# Nanobody substitutions against spider ion transport peptide-like

The target is ion transport peptide-like from Araneoidea: MLYRAVLVFMMALQIVSCDPWEDKFESVGCKGKYDKYKMAHLERICDECYELYKEQDIHLDCRSHCFGSGTFFKCMESVALSELRKQQVLHSWDILRRVN

The starting nanobody, numbered sequentially like the target, is: DVQLVESGGGLVQAGGSLRLSCAASGFTSDTIYMYWGRQAPGKGREWVSGIRYPSGSTAYASSVKGRFTISRDNAKNTLYLQMNNLKPEDTALYYCVKLSLPDGSYYSSRPVIDYWGQGTQVTVSS

Structure prediction before any mutation:
């Protein structure tokens, strides 16, 4: 009984570390609903923003606080040029963040 | 001290209309974004519509585009959501959210300040 419970627990621990996008979700401080496609979407905003401005610290500042900095919103305004794209970004943003 | 108070929810028959209000106190000069979200019982949150500051540019979720209109009264510091042609699937707790910059600067790594209302219930009967 105890041996099998320990084995299942150890197997579960090993499975948790297989998704690099989930690691990024946690490392940037997101606490909402994990979704790798929404994570990739917001990461692309930050990558495109760096390519546009080439400013130091964009990489860190854009991702800080689960994409919750002034830098992220400036980046979105600068790289998500259509209203449809902005809508998709803001939807992803709402899902990934912890609220209350 | 910032508070968001939603009102205008209620029970309405399918095809009907409601207008939601979100009265916000303070900090409008630092506001970068306000939006409506909704949450049906037992479901995750859904972003519905937002308005960006200062431009006033609006955006809508595809499920409500053409039926809902977001607007703002700057003098009253109030956000509105006009909901037309309501469907049973629009039944949810509707809440408003306000995002502000802590120092008015987009070049800060400091977190935006998000304020959340408690919400107003909308129930659409078939």
């Amino acid at each position: 009984m105890l041996y099998r419970a320990v084995l299942v627990f150890m197997m579960a621990l090993q499975i948790v570390s297989c998704d690099p996008w989930e690691d990024k979700f946690e490392s940037v401080g997101c606490k909402g609903k994990y979704d790798k496609y929404k994570m990739a979407h917001l990461e692309r905003i930050c990558d495109e923003c760096y390519e546009l401005y080439k400013e130091q610290d964009i990489h860190l500042d854009c991702r800080s606080h689960c994409f919750g900095s002034g830098t992220f919103f400036k980046c979105m305004e600068s790289v998500a040029l259509s209203e449809l794209r902005k809508q998709q970004v803001l939807h992803s943003w709402d899902i990934l963040r912890r609220v209350n | 001290d910032v508070q968001l108070v939603e009102s205008g929810g209620g029970l309405v028959q399918a095809g009907g209309s409601l207008r939601l209000s979100c009265a916000a106190s303070g900090f409008t000069s630092d506001t970068i974004y306000m939006y409506w979200g909704r949450q049906a019982p037992g479901k995750g949150r859904e972003w519905v519509s937002g308005i960006r500051y200062p431009s006033g540019s609006t955006a809508y979720a595809s499920s409500v585009k053409g039926r809902f209109t977001i607007s703002r009264d700057n003098a009253k510091n109030t956000l509105y959501l006009q909901m037309n042609n309501l469907k049973p699937e629009d039944t949810a707790l509707y809440y408003c959210v306000k995002l502000s910059l802590p120092d008015g600067s987009y070049y800060s790594s400091r977190p935006v300040i998000d304020y959340w209302g408690q919400g107003t219930q909308v129930t659409v009967s078939s």

All structures and binding effects described here come from computation, and none has been measured.

## 1. S109T

S109T in CDR3 leaves predicted binding essentially unchanged. Like serine, threonine rests against target D61 and makes a backbone hydrogen bond to target H65. The extra methyl group seems to fit without adding anything, and the starting design remains the baseline.

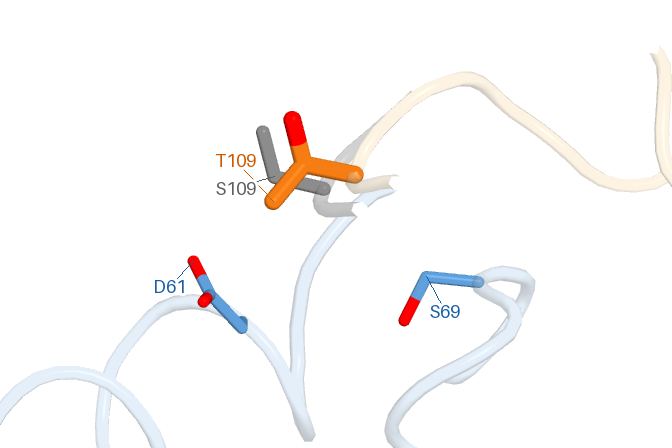
S109T beside target D61 and S69, with the old side chain gray, the new one orange and target residues blue. Each close-up shows one of several predicted models, with close polar atoms joined by dashes; the discussion ignores those that don't recur across predictions.

## 2. V112Y

V112Y in CDR3 is predicted to weaken binding and is dropped. Valine sits against target G68, S69 and F73, sharing a backbone hydrogen bond with G68. The mutant has no reliable pose to inspect, but a tyrosine ring may be too large to lie so close to the target's main chain.

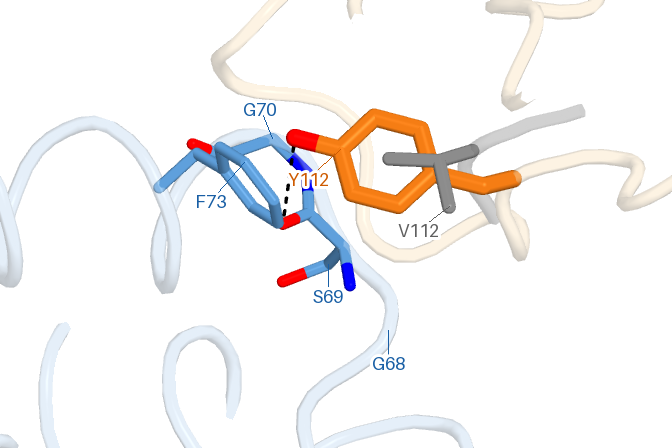
V112Y with target G68, S69, G70 and F73.

## 3. P111Y

P111Y in CDR3 is predicted to be tolerated, with no real gain. Proline touches target H65; tyrosine keeps that contact, adds a hydrogen bond to it and reaches target S69. Meanwhile binder S109 loses its hold on target D61 and H65, so gains and losses may cancel. The baseline keeps proline.

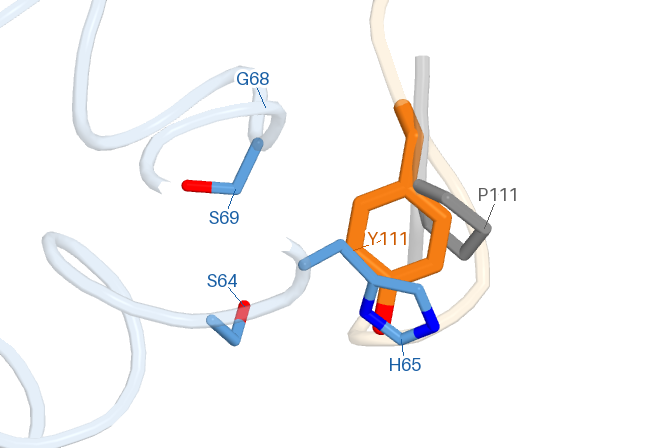
P111Y with target S64, H65, G68 and S69.

## 4. R110Q

With R110Q in CDR3, computed binding goes up sharply, and this mutant becomes the baseline. Both side chains only graze the target's G68–G70 loop, and arginine also brushes H65. Elsewhere, binder Y33 leaves target L90 for F73 and M76 and hydrogen-bonds to E77. A shorter, neutral residue may let CDR3 settle more comfortably, though the local contacts hardly explain so large a gain.

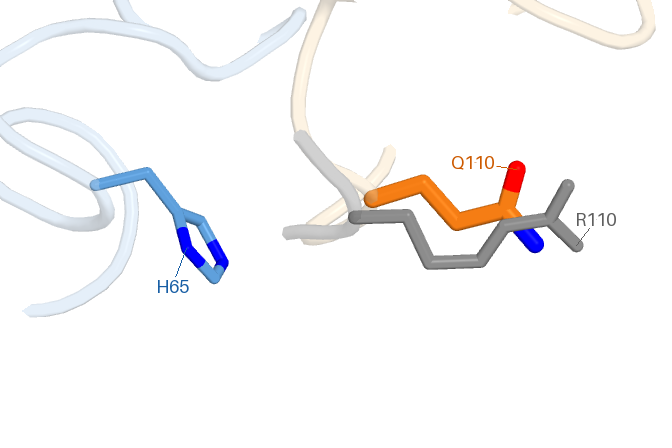
R110Q near target H65.

## 5. T58S

The predicted effect of T58S in CDR2 is strongly negative, so threonine stays. Either residue makes only glancing contact with target E83. In the mutant, binder Y33 returns to target L90, and binder R52 comes close to the like-charged target K86. Threonine's branched side chain may help hold CDR2 in shape, but the cause is uncertain.

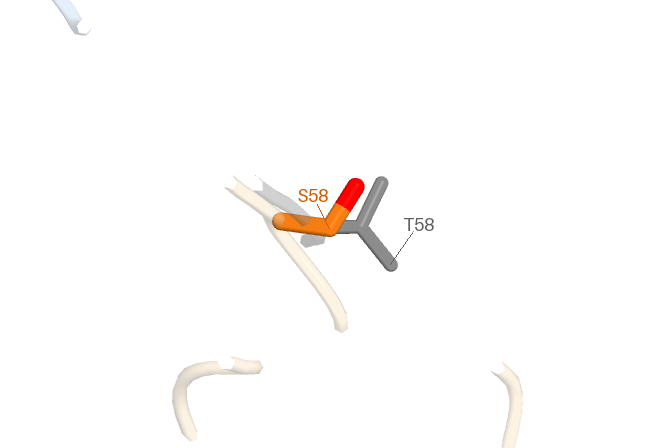
T58S, with no target residue near enough to be drawn.

## 6. V112A

V112A is predicted to be very damaging and is not kept. Alanine preserves the backbone hydrogen bond to target G68 but gives up valine's packing against G68, S69 and F73. Farther away, binder K65 loses its salt bridge to target E83. The hydrogen bond alone is evidently insufficient: this CDR3 site seems to need filling, by something smaller than tyrosine.

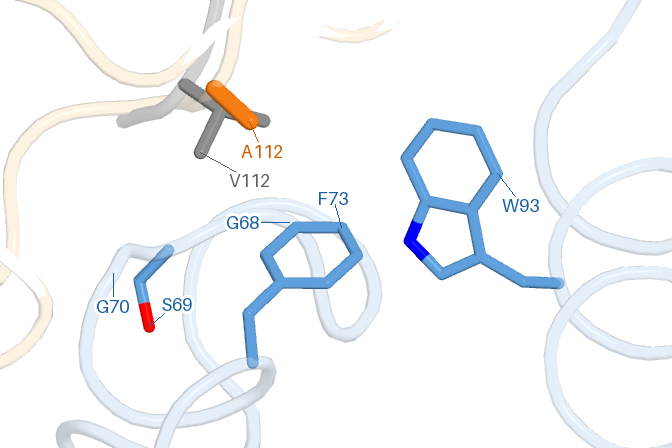
V112A with target G68, S69, G70, F73 and W93.

## 7. A59G

Computed binding goes down with A59G in CDR2, and the baseline stands. Alanine's methyl group lies against target E83, whereas glycine merely skims target Q87. Binder R52 gains a salt bridge to E83, apparently without making up the difference. The likely costs are lost packing and a more flexible backbone.

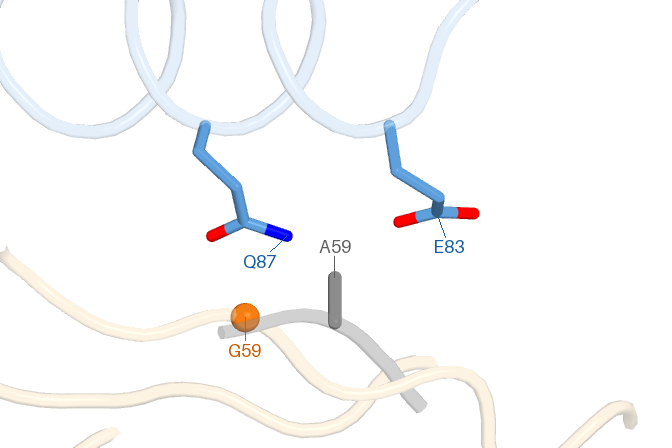
A59G with target E83 and Q87.

## 8. P111V

By the model, P111V is about as likely to bind as the baseline, which is retained. Valine leans on target H65 just as proline does. Since tyrosine is also tolerated, this CDR3 position does not appear to depend on proline's rigid ring.

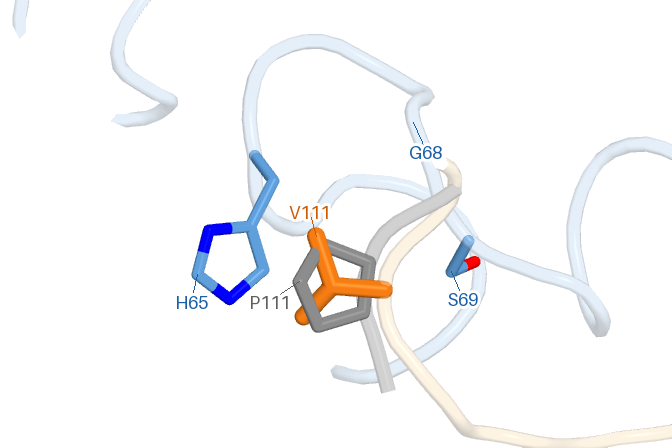
P111V with target H65, G68 and S69.

## 9. S109K

S109K is predicted to weaken binding, so serine remains. Lysine keeps serine's contact with target D61 and adds salt bridges to D57 and D61, while binder Y33 slips from target F73, M76 and E77 back to L90. Surface salt bridges may not repay the cost of desolvating and ordering a long side chain where small serine and threonine both fit.

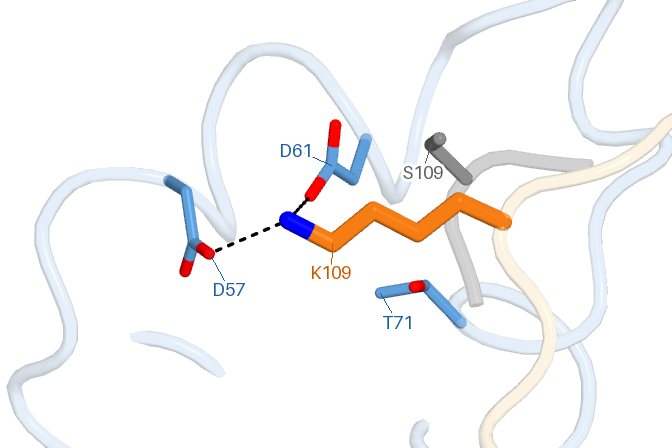
S109K with target D57, D61 and T71.

## 10. I32K

I32K in CDR1 makes the nanobody much less likely to bind, by the model, and is discarded. Isoleucine lies against target F73, a natural hydrophobic pairing. The lysine mutant cannot be placed with confidence; bringing a charge into this nonpolar patch is a plausible reason for the loss.

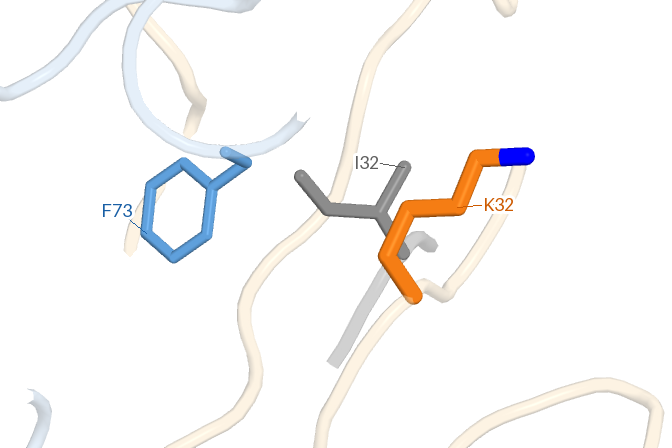
I32K beside target F73.

## 11. Y106Q

Computed binding falls steeply with Y106Q in CDR3, and tyrosine is retained. Tyrosine packs against target F73 and K74 and shares a backbone hydrogen bond with T71. Glutamine keeps only a faint contact with K74. The broad ring probably both covers the target helix and positions the binder's backbone, which a flexible amide does poorly.

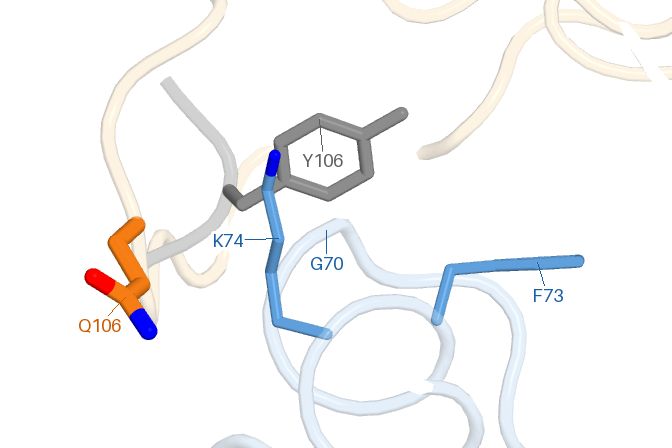
Y106Q with target G70, F73 and K74.

## 12. R52S

R52S in CDR2 is predicted to strengthen binding and joins R110Q in the baseline. Arginine packs against target E77 and forms a salt bridge with it, while serine has no persistent target contact. Binder A59 now meets target K86, and binder K65 packs against target E83. Removing the bulky arginine may let this side of the nanobody seat better.

Binder Y33 also returns to target L90. That shift accompanies both gains and losses, so it is a poor guide to the outcome.

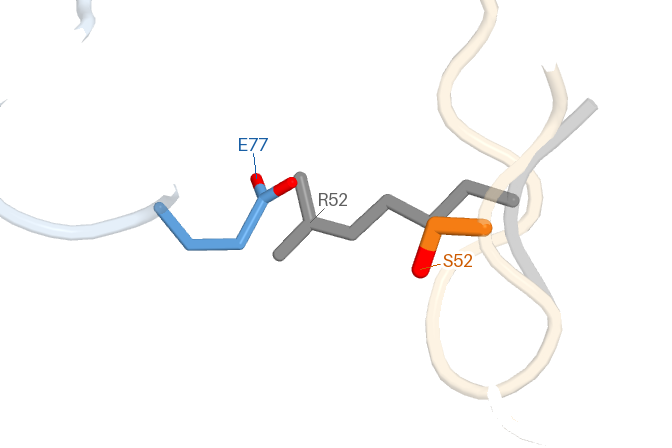
R52S beside target E77.

## 13. A59E

The predicted effect of A59E is negative, and alanine stays. Glutamate keeps alanine's contact with target K86 and adds a salt bridge to it, but also approaches the negatively charged target E83. Repulsion and the cost of desolvation probably outweigh the new pairing.

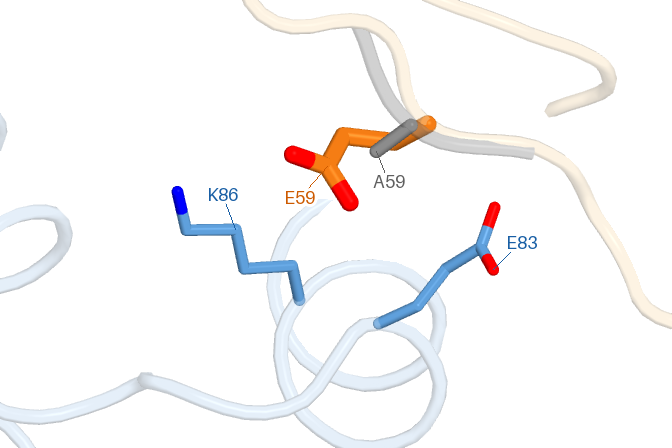
A59E with target E83 and K86.

## 14. Y33L

Y33L in CDR1 is predicted to be advantageous and is carried into the baseline. Tyrosine packs against target L90, whereas leucine only lightly touches L90 and F73. No new close contact explains the gain, although a smaller nonpolar residue may fit more easily between these hydrophobic neighbours.

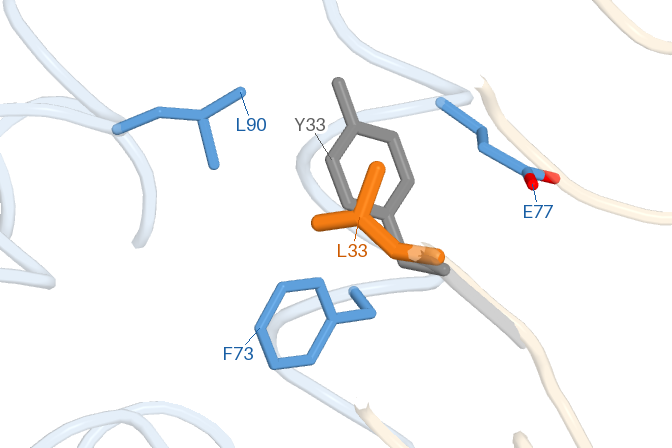
Y33L with target F73, E77 and L90.

## 15. A59R

A59R is predicted to weaken binding greatly and is set aside. Where alanine simply touches target K86, arginine forms salt bridges with target E77 and E83 but brings its own positive charge close to K86. Binder Y60, A61 and S62 lose their original contacts with target E83 and Q87, although Y60 finds a new backbone hydrogen bond to Q87. Taken with glycine and glutamate, this suggests a site suited to a small, neutral side chain.

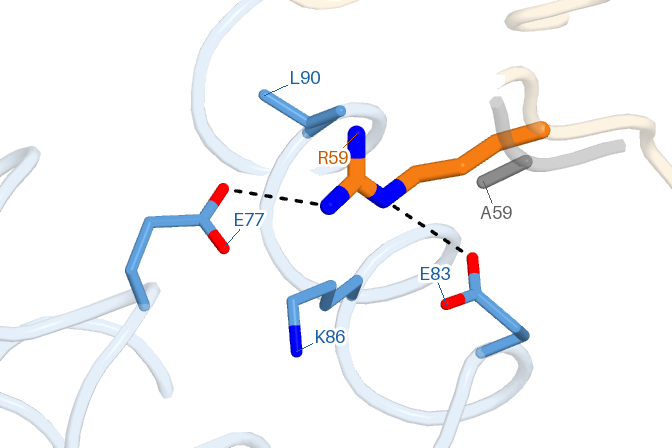
A59R with target E77, E83, K86 and L90.

## 16. V112H

Computed binding drops heavily with V112H, so the baseline keeps valine. The histidine mutant yields no trustworthy pose, leaving its contacts unknown. As with tyrosine, a polar ring probably cannot reproduce valine's compact fit against target G68, S69 and F73.

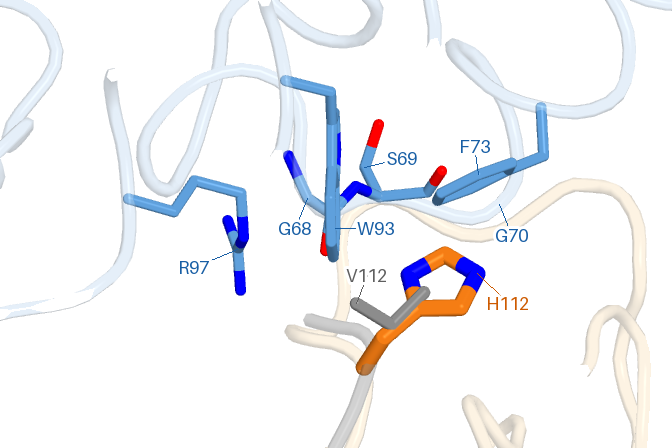
V112H with target G68, S69, G70, F73, W93 and R97.

## The best design

The best design combines R110Q, R52S and Y33L. It has a confidently modelled interface and is predicted to bind far better than the starting nanobody.

Its sequence is: DVQLVESGGGLVQAGGSLRLSCAASGFTSDTILMYWGRQAPGKGREWVSGISYPSGSTAYASSVKGRFTISRDNAKNTLYLQMNNLKPEDTALYYCVKLSLPDGSYYSSQPVIDYWGQGTQVTVSS

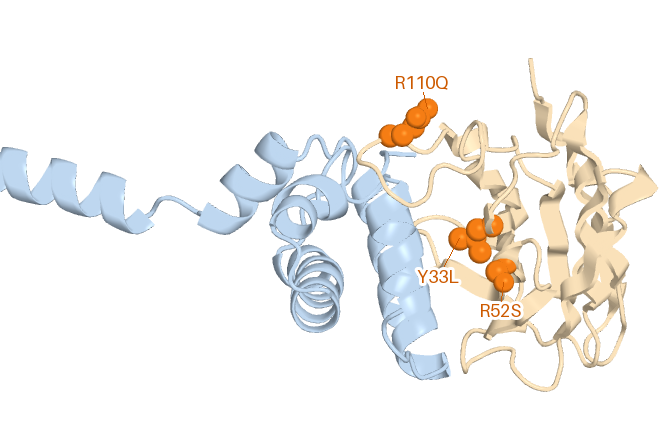
The final complex, with the target pale blue, the binder pale orange and the side chains that differ from the start as orange spheres.

## What this target wants

The predictions favor hydrophobic cover around target F73, supplied by binder I32, L99, Y106 and V112. Position 32 is best kept nonpolar, 106 aromatic, and 112 compact and branched. CDR3 also makes backbone hydrogen bonds to target G68, G70 and T71.

Along the target's E83–R97 helix, binder Y35 and W47 provide aromatic packing, while binder R45, K65 and D114 pair with target D94, E83 and R97 respectively. These positions are not varied here, so their importance is inferred from the modelled structure alone.

Around this core, the predictions favor modest, uncharged binder residues: leucine at 33, serine at 52, threonine at 58, alanine at 59, serine or threonine at 109, and glutamine at 110. Position 111 is permissive. They disfavor trimming 58, 59 or 112, placing a ring at 112, and adding charge at 32, 59 or 109. On this surface, an extra salt bridge appears to be worth less than a comfortable fit.